# Side-chain changes in a minibinder for a WYL domain-containing protein

The target is a WYL domain-containing protein.

Target sequence: MEKLGKKRRDISFRSEKNQKVVCVHSREAREYARILELDENVLSYEACQSLDRERYQFVSTVDIRKDYFDVEWATDFVLHFADGSIGIREIVTEAMLSKRANVEKLEFSRRYWSSSESVKDWKIVIMEKGA

Starting binder: QMSEKVDKLYNEAQDLSFKKALSGGKEGKVIHIIYKVQDAVVEEYSDKNSKLSPEEKEKKLLRIIRKAMEEHEKQ

In silico complex, binder last:
């Protein structure tokens, strides 16, 4: 879950499943993309997909900072499964989950995607911090 | 891939973890439950030598998720 417009480290790679260059902004997201390339249930995926600001009105404000509703967020991965369903993946490290601000961002994403009928699952992906 | 029963219990555990992390002032509870579920899913579906039937895998995953929820409640 990333804030758009913030200067980030760009990591680009050739995706065989997407037949194009994909850009992510962390080593952890790059490593998860390697897993996606090998996952036979994943046909394709998008990285860093911006959320639709018009849909923020359906996100409950309970226990989420008000200023998060003025932020342009991007979901880390949107997966297209072989059965035609969509999965959402937000990449974190264990250290990120110890901070409430990051838990609020994840809950924002979870609530946002809960209103989408095409999304069959939503998960966090806990990646080990890179060396 | 998870069965409908496993998916339901996973979603309940995830909901509980986020509710506790956001309302109770105890951060980090999300880590405990979701790690247990994530590890279980990876272990079961990446083990190509597994001899477990789909029903046996489901029972194992349900037990792991329920145990993680119990540990979460004790915090």
């Amino acid at each position: 879950m990333e804030k758009l417009g913030k200067k980030r480290r760009d990591i680009s790679f050739r995706s065989e499943k997407n037949q194009k260059v994909v850009c992510v902004h962390s080593r952890e997201a790059r490593e998860y993309a390697r897993i996606l390339e090998l996952d036979e249930n994943v046909l394709s995926y998008e990285a860093c997909q911006s959320l639709d600001r018009e849909r923020y009105q359906f996100v409950s404000t309970v226990d989420i900072r008000k200023d998060y509703f003025d932020v342009e967020w991007a979901t880390d991965f949107v997966l297209h499964f072989a059965d035609g369903s969509i999965g959402i993946r937000e990449i974190v490290t264990e250290a990120m989950l110890s901070k409430r601000a990051n838990v609020e961002k994840l809950e924002f994403s979870r609530r946002y995607w809960s209103s989408s009928e095409s999304v069959k699952d939503w998960k966090i992906v806990i990646m080990e911090k890179g060396a | 891939q998870m069965s409908e029963k496993v998916d339901k219990l996973y979603n309940e555990a995830q909901d509980l973890s986020f509710k506790k992390a956001l309302s109770g002032g105890k951060e980090g509870k999300v880590i405990h439950i979701i790690y247990k579920v994530q590890d279980a899913v990876v272990e079961e579906y990446s083990d190509k030598n597994s001899k477990l039937s789909p029903e046996e895998k489901e029972k194992k995953l349900l037990r792991i998720i329920r145990k993680a929820m119990e540990e979460h409640e004790k915090q």

All structures and binding effects described here are computed predictions, not experimental measurements.

## Tyrosine in place of Val30, histidine in place of Ile31

Problem: How do these two rings fare on the binder's second helix?

Solution: Predicted affinity decreases, and the starting design remains the running best. Binder Val30 has no steady partner, but Ile31 rests against target Glu94 and Leu97, where polar histidine may fit less well. The variant cannot be placed reliably, so its contacts are unknown.

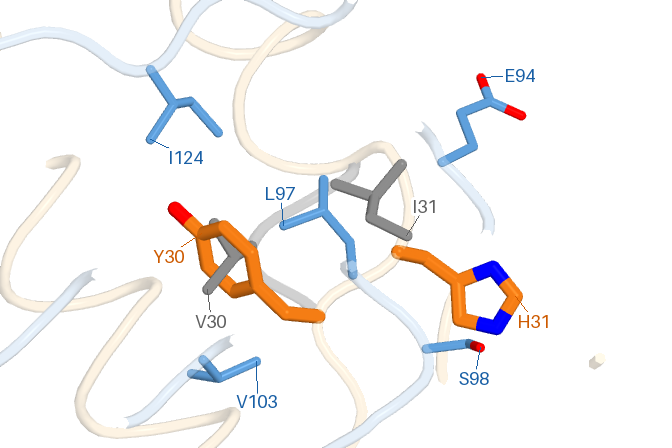
Binder Tyr30 and His31 near target Glu94 and Leu97, with old side chains gray, new ones orange and target residues blue. Only one of the repeated predictions is pictured each time, with dashes for its possible hydrogen bonds; a bond that most other predictions lack is treated as absent in the text.

## Tyrosine in place of Asp15, histidine in place of Gln38

Problem: What follows from exchanging these polar binder residues?

Solution: The pair is predicted to destabilize the complex greatly, leaving no dependable pose. Binder Asp15 forms a salt bridge with target Arg110, which neutral tyrosine cannot reproduce. Binder Gln38 hydrogen-bonds to the backbone of target Ile126, so either change could be responsible.

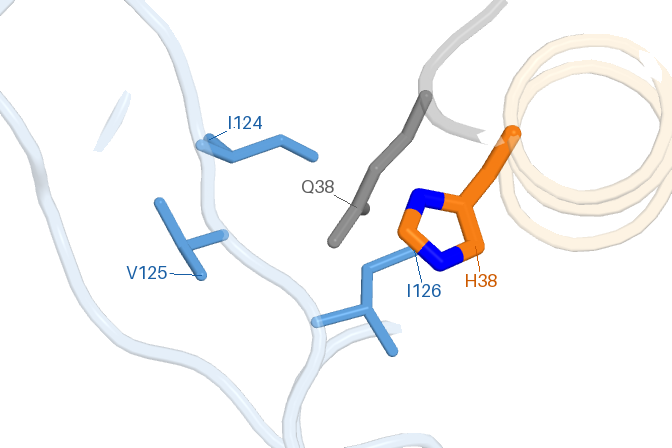
Histidine in place of binder Gln38, beside target Ile124, Val125 and Ile126.

## Leucine in place of Phe18

Problem: What does a smaller hydrophobic residue do on the binder's first helix?

Solution: Predicted affinity is about the same, and Phe18 stays. Its ring touches target Val103, Leu106, Glu107 and Trp122, while leucine reaches Trp122 and Ile124. New contacts may compensate: binder Asn11 hydrogen-bonds to target Lys123, and binder Gln14 meets target Lys123 and Ile124.

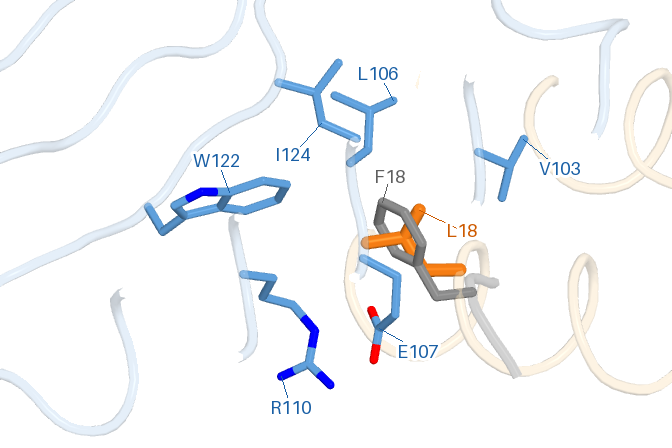
Leucine in place of binder Phe18, among target Val103, Leu106, Trp122 and Ile124.

## Tyrosine in place of Gln14

Problem: How does an aromatic ring compare with the binder's amide here?

Solution: The variant is a far poorer predicted binder. Binder Gln14 lies against target Trp122. No trustworthy pose emerges with tyrosine, whose rigid ring may be too bulky beside that strand.

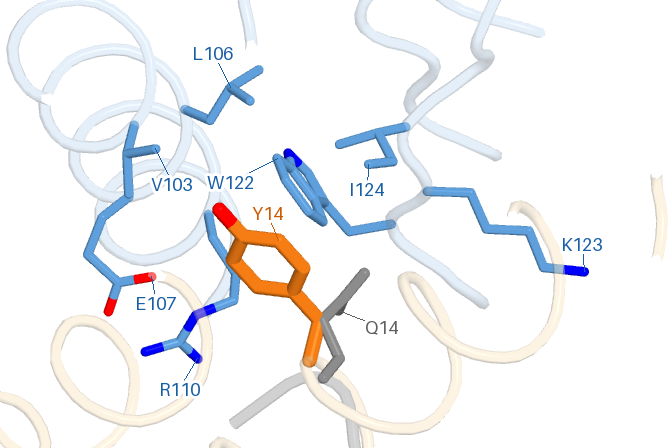
Tyrosine in place of binder Gln14, near target Trp122, Lys123 and Ile124.

## Methionine in place of Gln14, tyrosine in place of Phe18

Problem: What if the binder loses an amide and gains a hydroxyl?

Solution: Predicted affinity decreases sharply, and the bound arrangement becomes uncertain. Both original residues touch target Trp122. Methionine gives up glutamine's hydrogen-bonding ability, while tyrosine brings a polar group to a largely hydrophobic patch; this step cannot separate their effects.

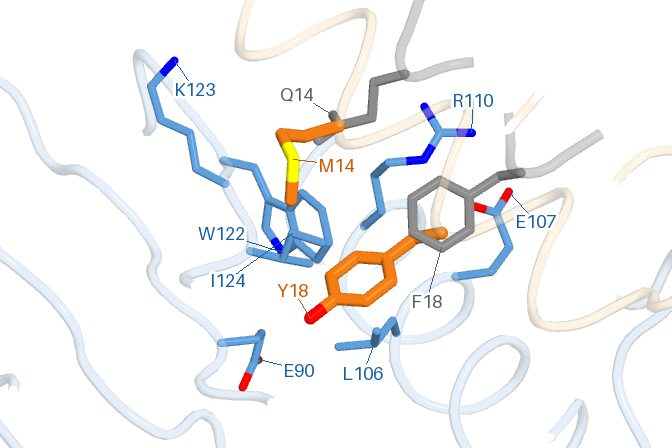
Binder Met14 and Tyr18 laid onto the earlier pose, near target Leu106 and Trp122.

## Leucine in place of both Asp15 and Phe18

Problem: How does the binder respond to this pair of leucines?

Solution: It is expected to be a much weaker binder, with no reliable pose. Leu18 alone makes little difference, which points to position 15 and probably to its lost salt bridge with target Arg110.

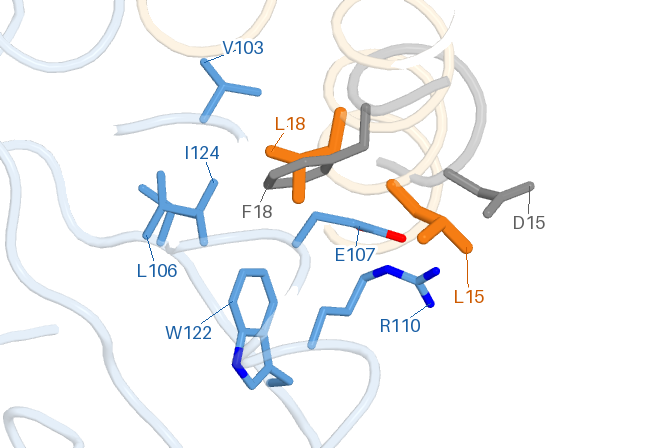
Binder Leu15 and Leu18, near target Arg110 and Trp122.

## Aspartate in place of Phe18

Problem: What does a short acidic side chain do at this binder position?

Solution: It is expected to reduce affinity greatly, and no convincing complex results. Aspartate probably cannot cover target Val103, Leu106 and Trp122 as the ring does, and target Glu107 may repel it.

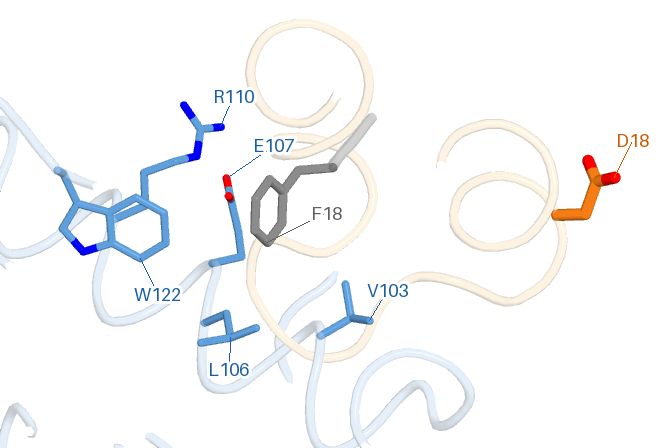
Binder Asp18 laid onto the earlier pose, among target Val103, Glu107 and Trp122.

## Proline in place of Glu27, phenylalanine in place of Ile31

Problem: What comes of these changes early in the binder's second helix?

Solution: They are predicted to stabilize the complex, and both enter the running best. Proline keeps the contact with target Ser98 and adds Val103. Phenylalanine leaves target Glu94, keeps Leu97 and gains Val103 and Ile124. Broader hydrophobic coverage plausibly helps, though neither change is tested alone. Elsewhere, binder Asn11 gains a hydrogen bond to target Lys123, binder Gln38 settles against target Ile126, and binder Leu22 loses target Glu104.

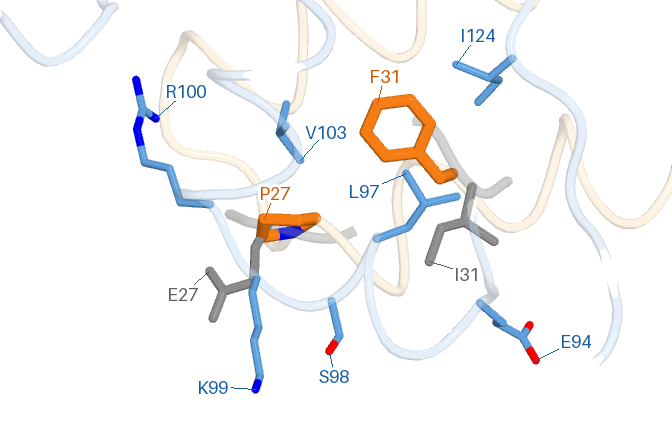
Binder Pro27 and Phe31, beside target Leu97, Ser98, Val103 and Ile124.

## Asparagine in place of Gln1

Problem: Does shortening the binder's first residue matter?

Solution: Predicted affinity is essentially unchanged, so Gln1 stays. Glutamine only grazes target Asn41, whereas asparagine hydrogen-bonds to it. Such a bond at a chain end may gain little over bonding to water.

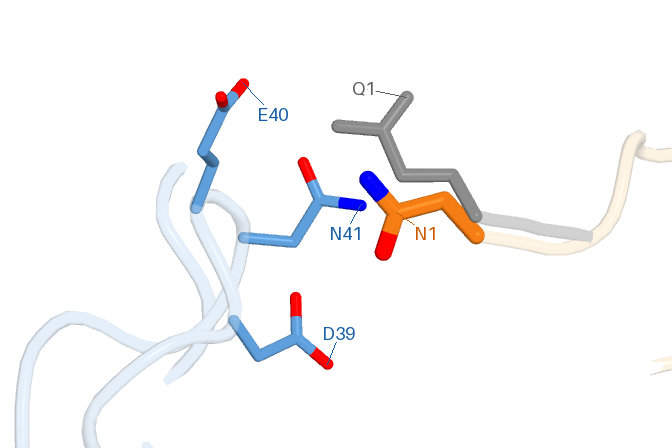
Asparagine in place of binder Gln1, near target Asn41.

## Valine in place of Asp7, arginine in place of Phe18

Problem: How does this more positively charged binder fare?

Solution: It is a far poorer predicted binder and cannot be positioned with confidence. Binder Asp7 sits near like-charged target Asp121 but forms a salt bridge with target Lys123; valine would remove both interactions. Arginine may also disrupt the hydrophobic contacts of binder Phe18 and repel target Arg110.

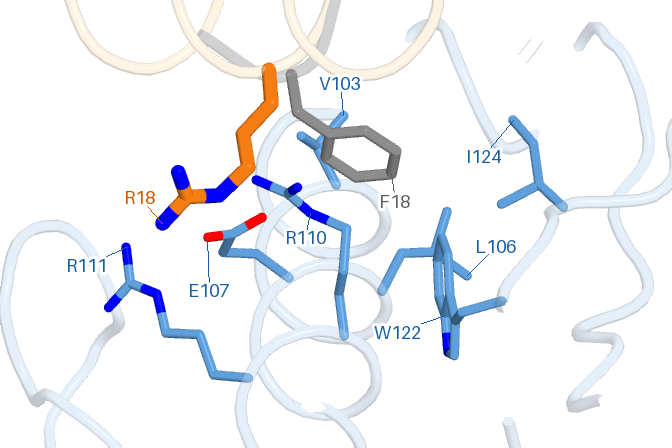
Binder Arg18 laid onto the earlier pose, near target Glu107, Arg110 and Trp122.

## Lysine in place of both His32 and Ser50

Problem: What do lysines in a binder helix and loop contribute?

Solution: Predicted affinity holds about level, and neither is kept. Binder His32 merely brushes target Glu94, while Ser50 and both new lysines lack steady target partners.

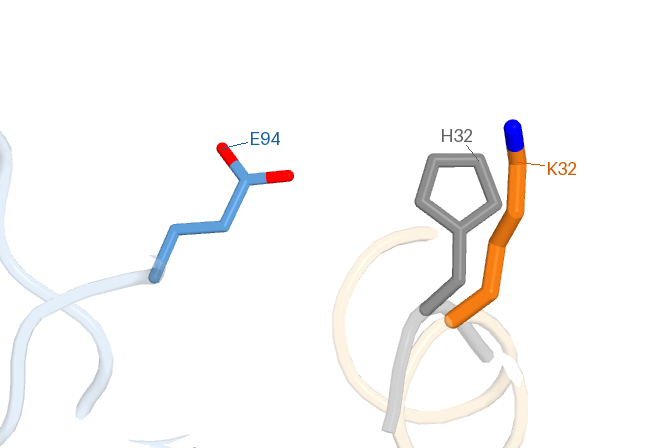
Lysine in place of binder His32, near target Glu94.

## Lysine in place of both His32 and Tyr35

Problem: What if both lysines sit on the binder's second helix?

Solution: Predicted affinity increases greatly, and both join the running best. Binder Lys35 touches target Ile126, as tyrosine does, and adds a salt bridge to target Glu128, while binder Ile34 slips away from target Ile126. Binder Lys32 again has no steady partner, so the previous step suggests position 35 matters more. The benefit could come from the charge or from replacing a bulky ring.

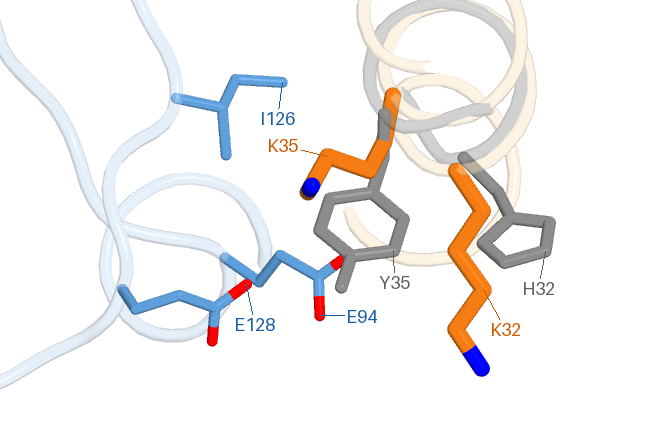
Binder Lys32 and Lys35, near target Glu94, Ile126 and Glu128.

## Leucine in place of Phe18, tryptophan in place of Phe31

Problem: What happens when one binder side chain shrinks and another grows?

Solution: The combination is expected to reduce affinity and is dropped. Tryptophan keeps phenylalanine's partners and hydrogen-bonds to the backbone of target Leu97. Leucine retains target Trp122 and Ile124 but loses Val103, Leu106, Glu107 and Arg110, and binder Pro27 also loses target Val103. These losses may outweigh the new bond and added contacts from binder Gln14 and Ala21.

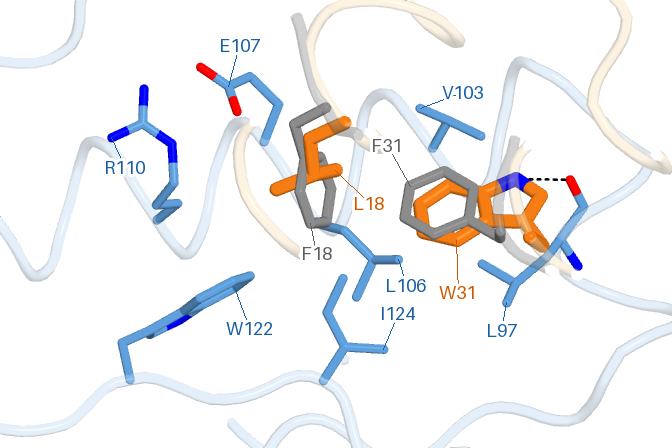
Binder Leu18 and Trp31, among target Leu97, Val103, Trp122 and Ile124.

## Tyrosine in place of Gln1, glutamine in place of Pro27

Problem: How do larger residues behave at these binder positions?

Solution: The variant is expected to be a weaker binder and is set aside. Tyrosine only skims target Asp39 and Asn41. Glutamine keeps target Ser98 and Val103 and adds Arg100, while binder Ile34 regains target Ile126. The contacts do not explain the decline; perhaps proline's rigidity helps near the start of the helix.

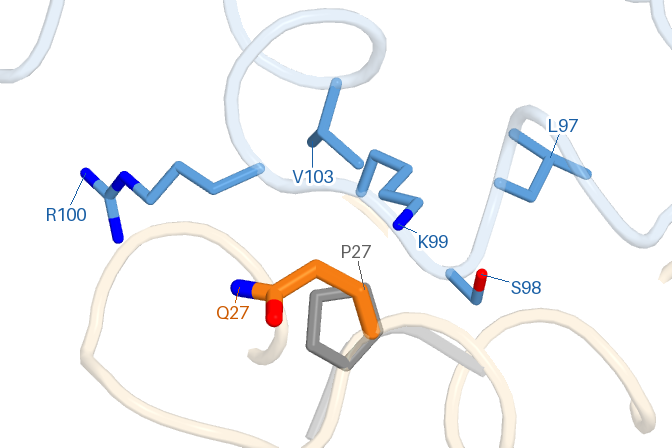
Glutamine in place of binder Pro27, beside target Ser98, Arg100 and Val103.

## Tryptophan in place of Tyr10, tyrosine in place of Phe18

Problem: What results from swapping binder aromatics for other aromatics?

Solution: The changes are predicted to destabilize the complex severely. Binder position 10 touches target Lys123 either way, but Tyr18 loses target Glu107 and Arg110 while keeping its hydrophobic partners. Both steps containing Tyr18 fare badly, casting suspicion on its hydroxyl, although neither isolates it.

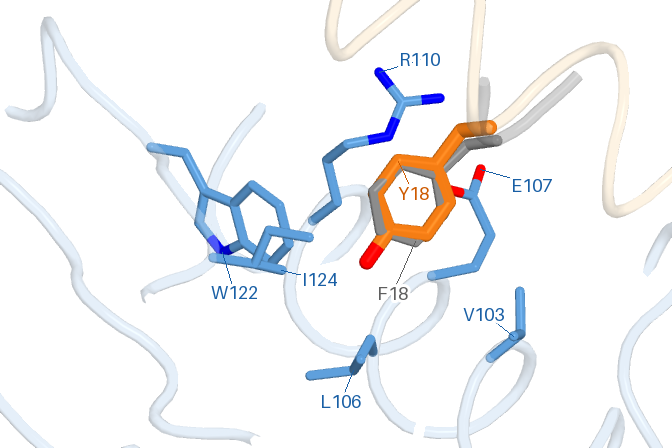
Tyrosine in place of binder Phe18, near target Leu106, Glu107, Arg110 and Trp122.

## Asparagine in place of Phe18, threonine in place of Gly28

Problem: What effect do these small polar residues have on the binder?

Solution: Predicted affinity decreases steeply, with no credible pose. Asparagine probably forfeits the ring's hydrophobic contacts. Binder Gly28 lightly touches target Leu97 and Ser98, where threonine could cause crowding.

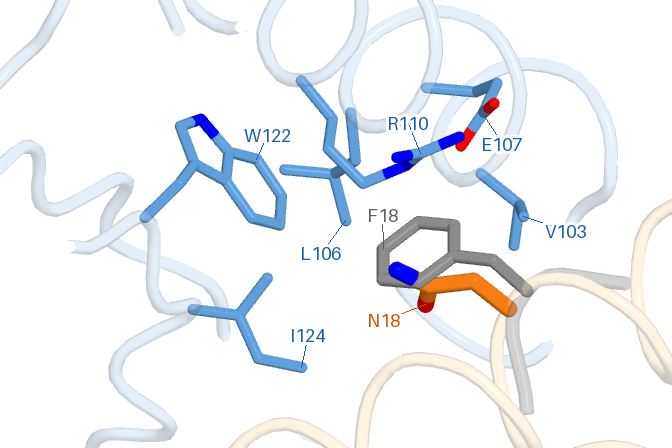
Asparagine in place of binder Phe18, among target Val103, Leu106 and Trp122.

## Phenylalanine in place of Ile34

Problem: How does a ring compare with the binder's branched side chain here?

Solution: The variant is a better predicted binder and becomes the running best. Isoleucine scarcely reaches target Ile126, whereas phenylalanine rests on target Ile124, probably extending the hydrophobic cluster formed there by binder Phe18 and Phe31. Meanwhile, binder Leu22 regains target Glu104, and binder Phe18 and Pro27 lose target Arg110 and Val103, respectively.

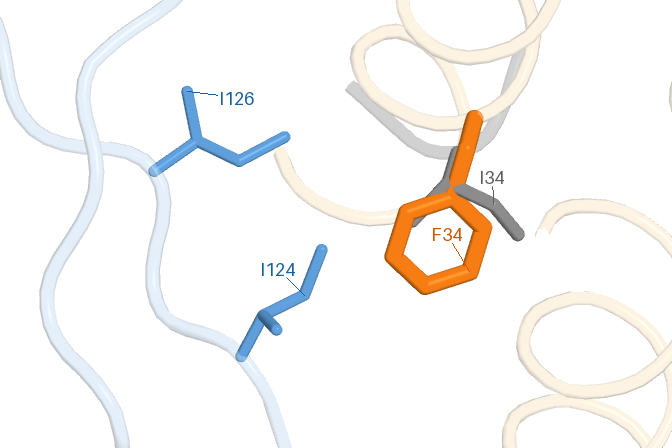
Phenylalanine in place of binder Ile34, beside target Ile124 and Ile126.

## Leucine in place of Lys35

Problem: How much does the charge at this binder position matter?

Solution: Predicted affinity barely moves, and Lys35 stays. Leucine loses the salt bridge to target Glu128 but keeps Ile126 and adds Glu94, while binder Pro27 regains target Val103. The salt bridge therefore seems replaceable, and either nonaromatic side chain may simply fit better than tyrosine.

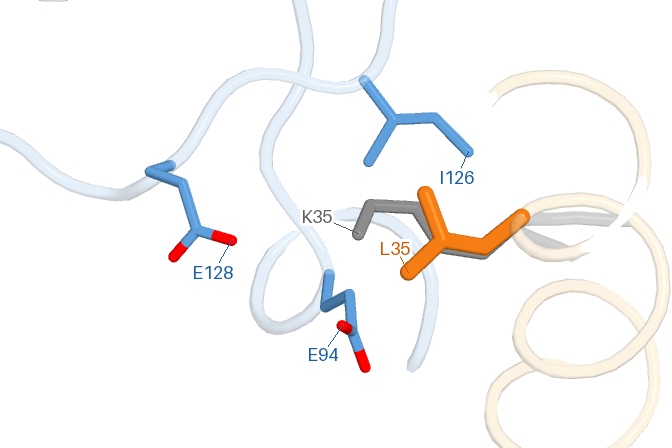
Leucine in place of binder Lys35, near target Glu94, Ile126 and Glu128.

## What this target wants from a binder

The overall best carries Pro27, Phe31, Lys32, Phe34 and Lys35. It has a confidently modelled interface and is a far better predicted binder than the start.

Final binder: QMSEKVDKLYNEAQDLSFKKALSGGKPGKVFKIFKKVQDAVVEEYSDKNSKLSPEEKEKKLLRIIRKAMEEHEKQ

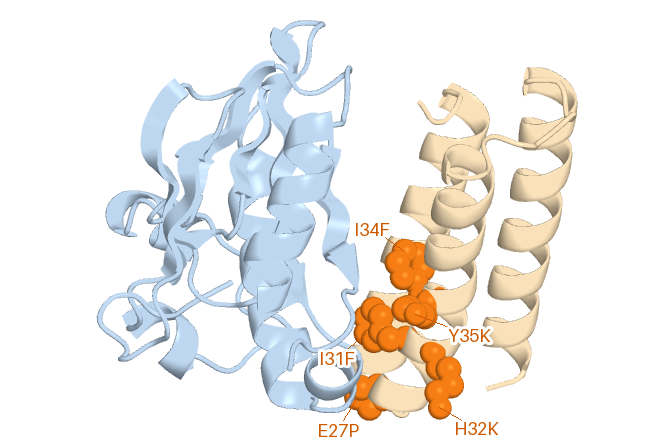
The final complex, with the target pale blue, the binder pale orange and side chains that differ from the start as orange spheres.

The predictions favor hydrophobic coverage of target Leu97, Val103, Leu106, Trp122 and Ile124, supplied by binder Phe18, Leu22, Phe31 and Phe34, with proline at binder position 27. Leucine is tolerated at position 18 in the starting binder, but not later alongside Trp31. At binder position 35, lysine or leucine suits the surface around target Ile126.

Around this core, the favored design keeps its polar contacts. Binder Asp15 pairs with target Arg110, binder Asp7 and Asn11 engage target Lys123, and binder Gln14 and Gln38 hydrogen-bond to the target's strand backbone at Trp122, Ile124 and Ile126.

The predictions argue against polar or charged residues at binder position 18, a bulky ring at 14 and loss of the acid at 15. Changes confined to residues with little target contact show no predicted benefit.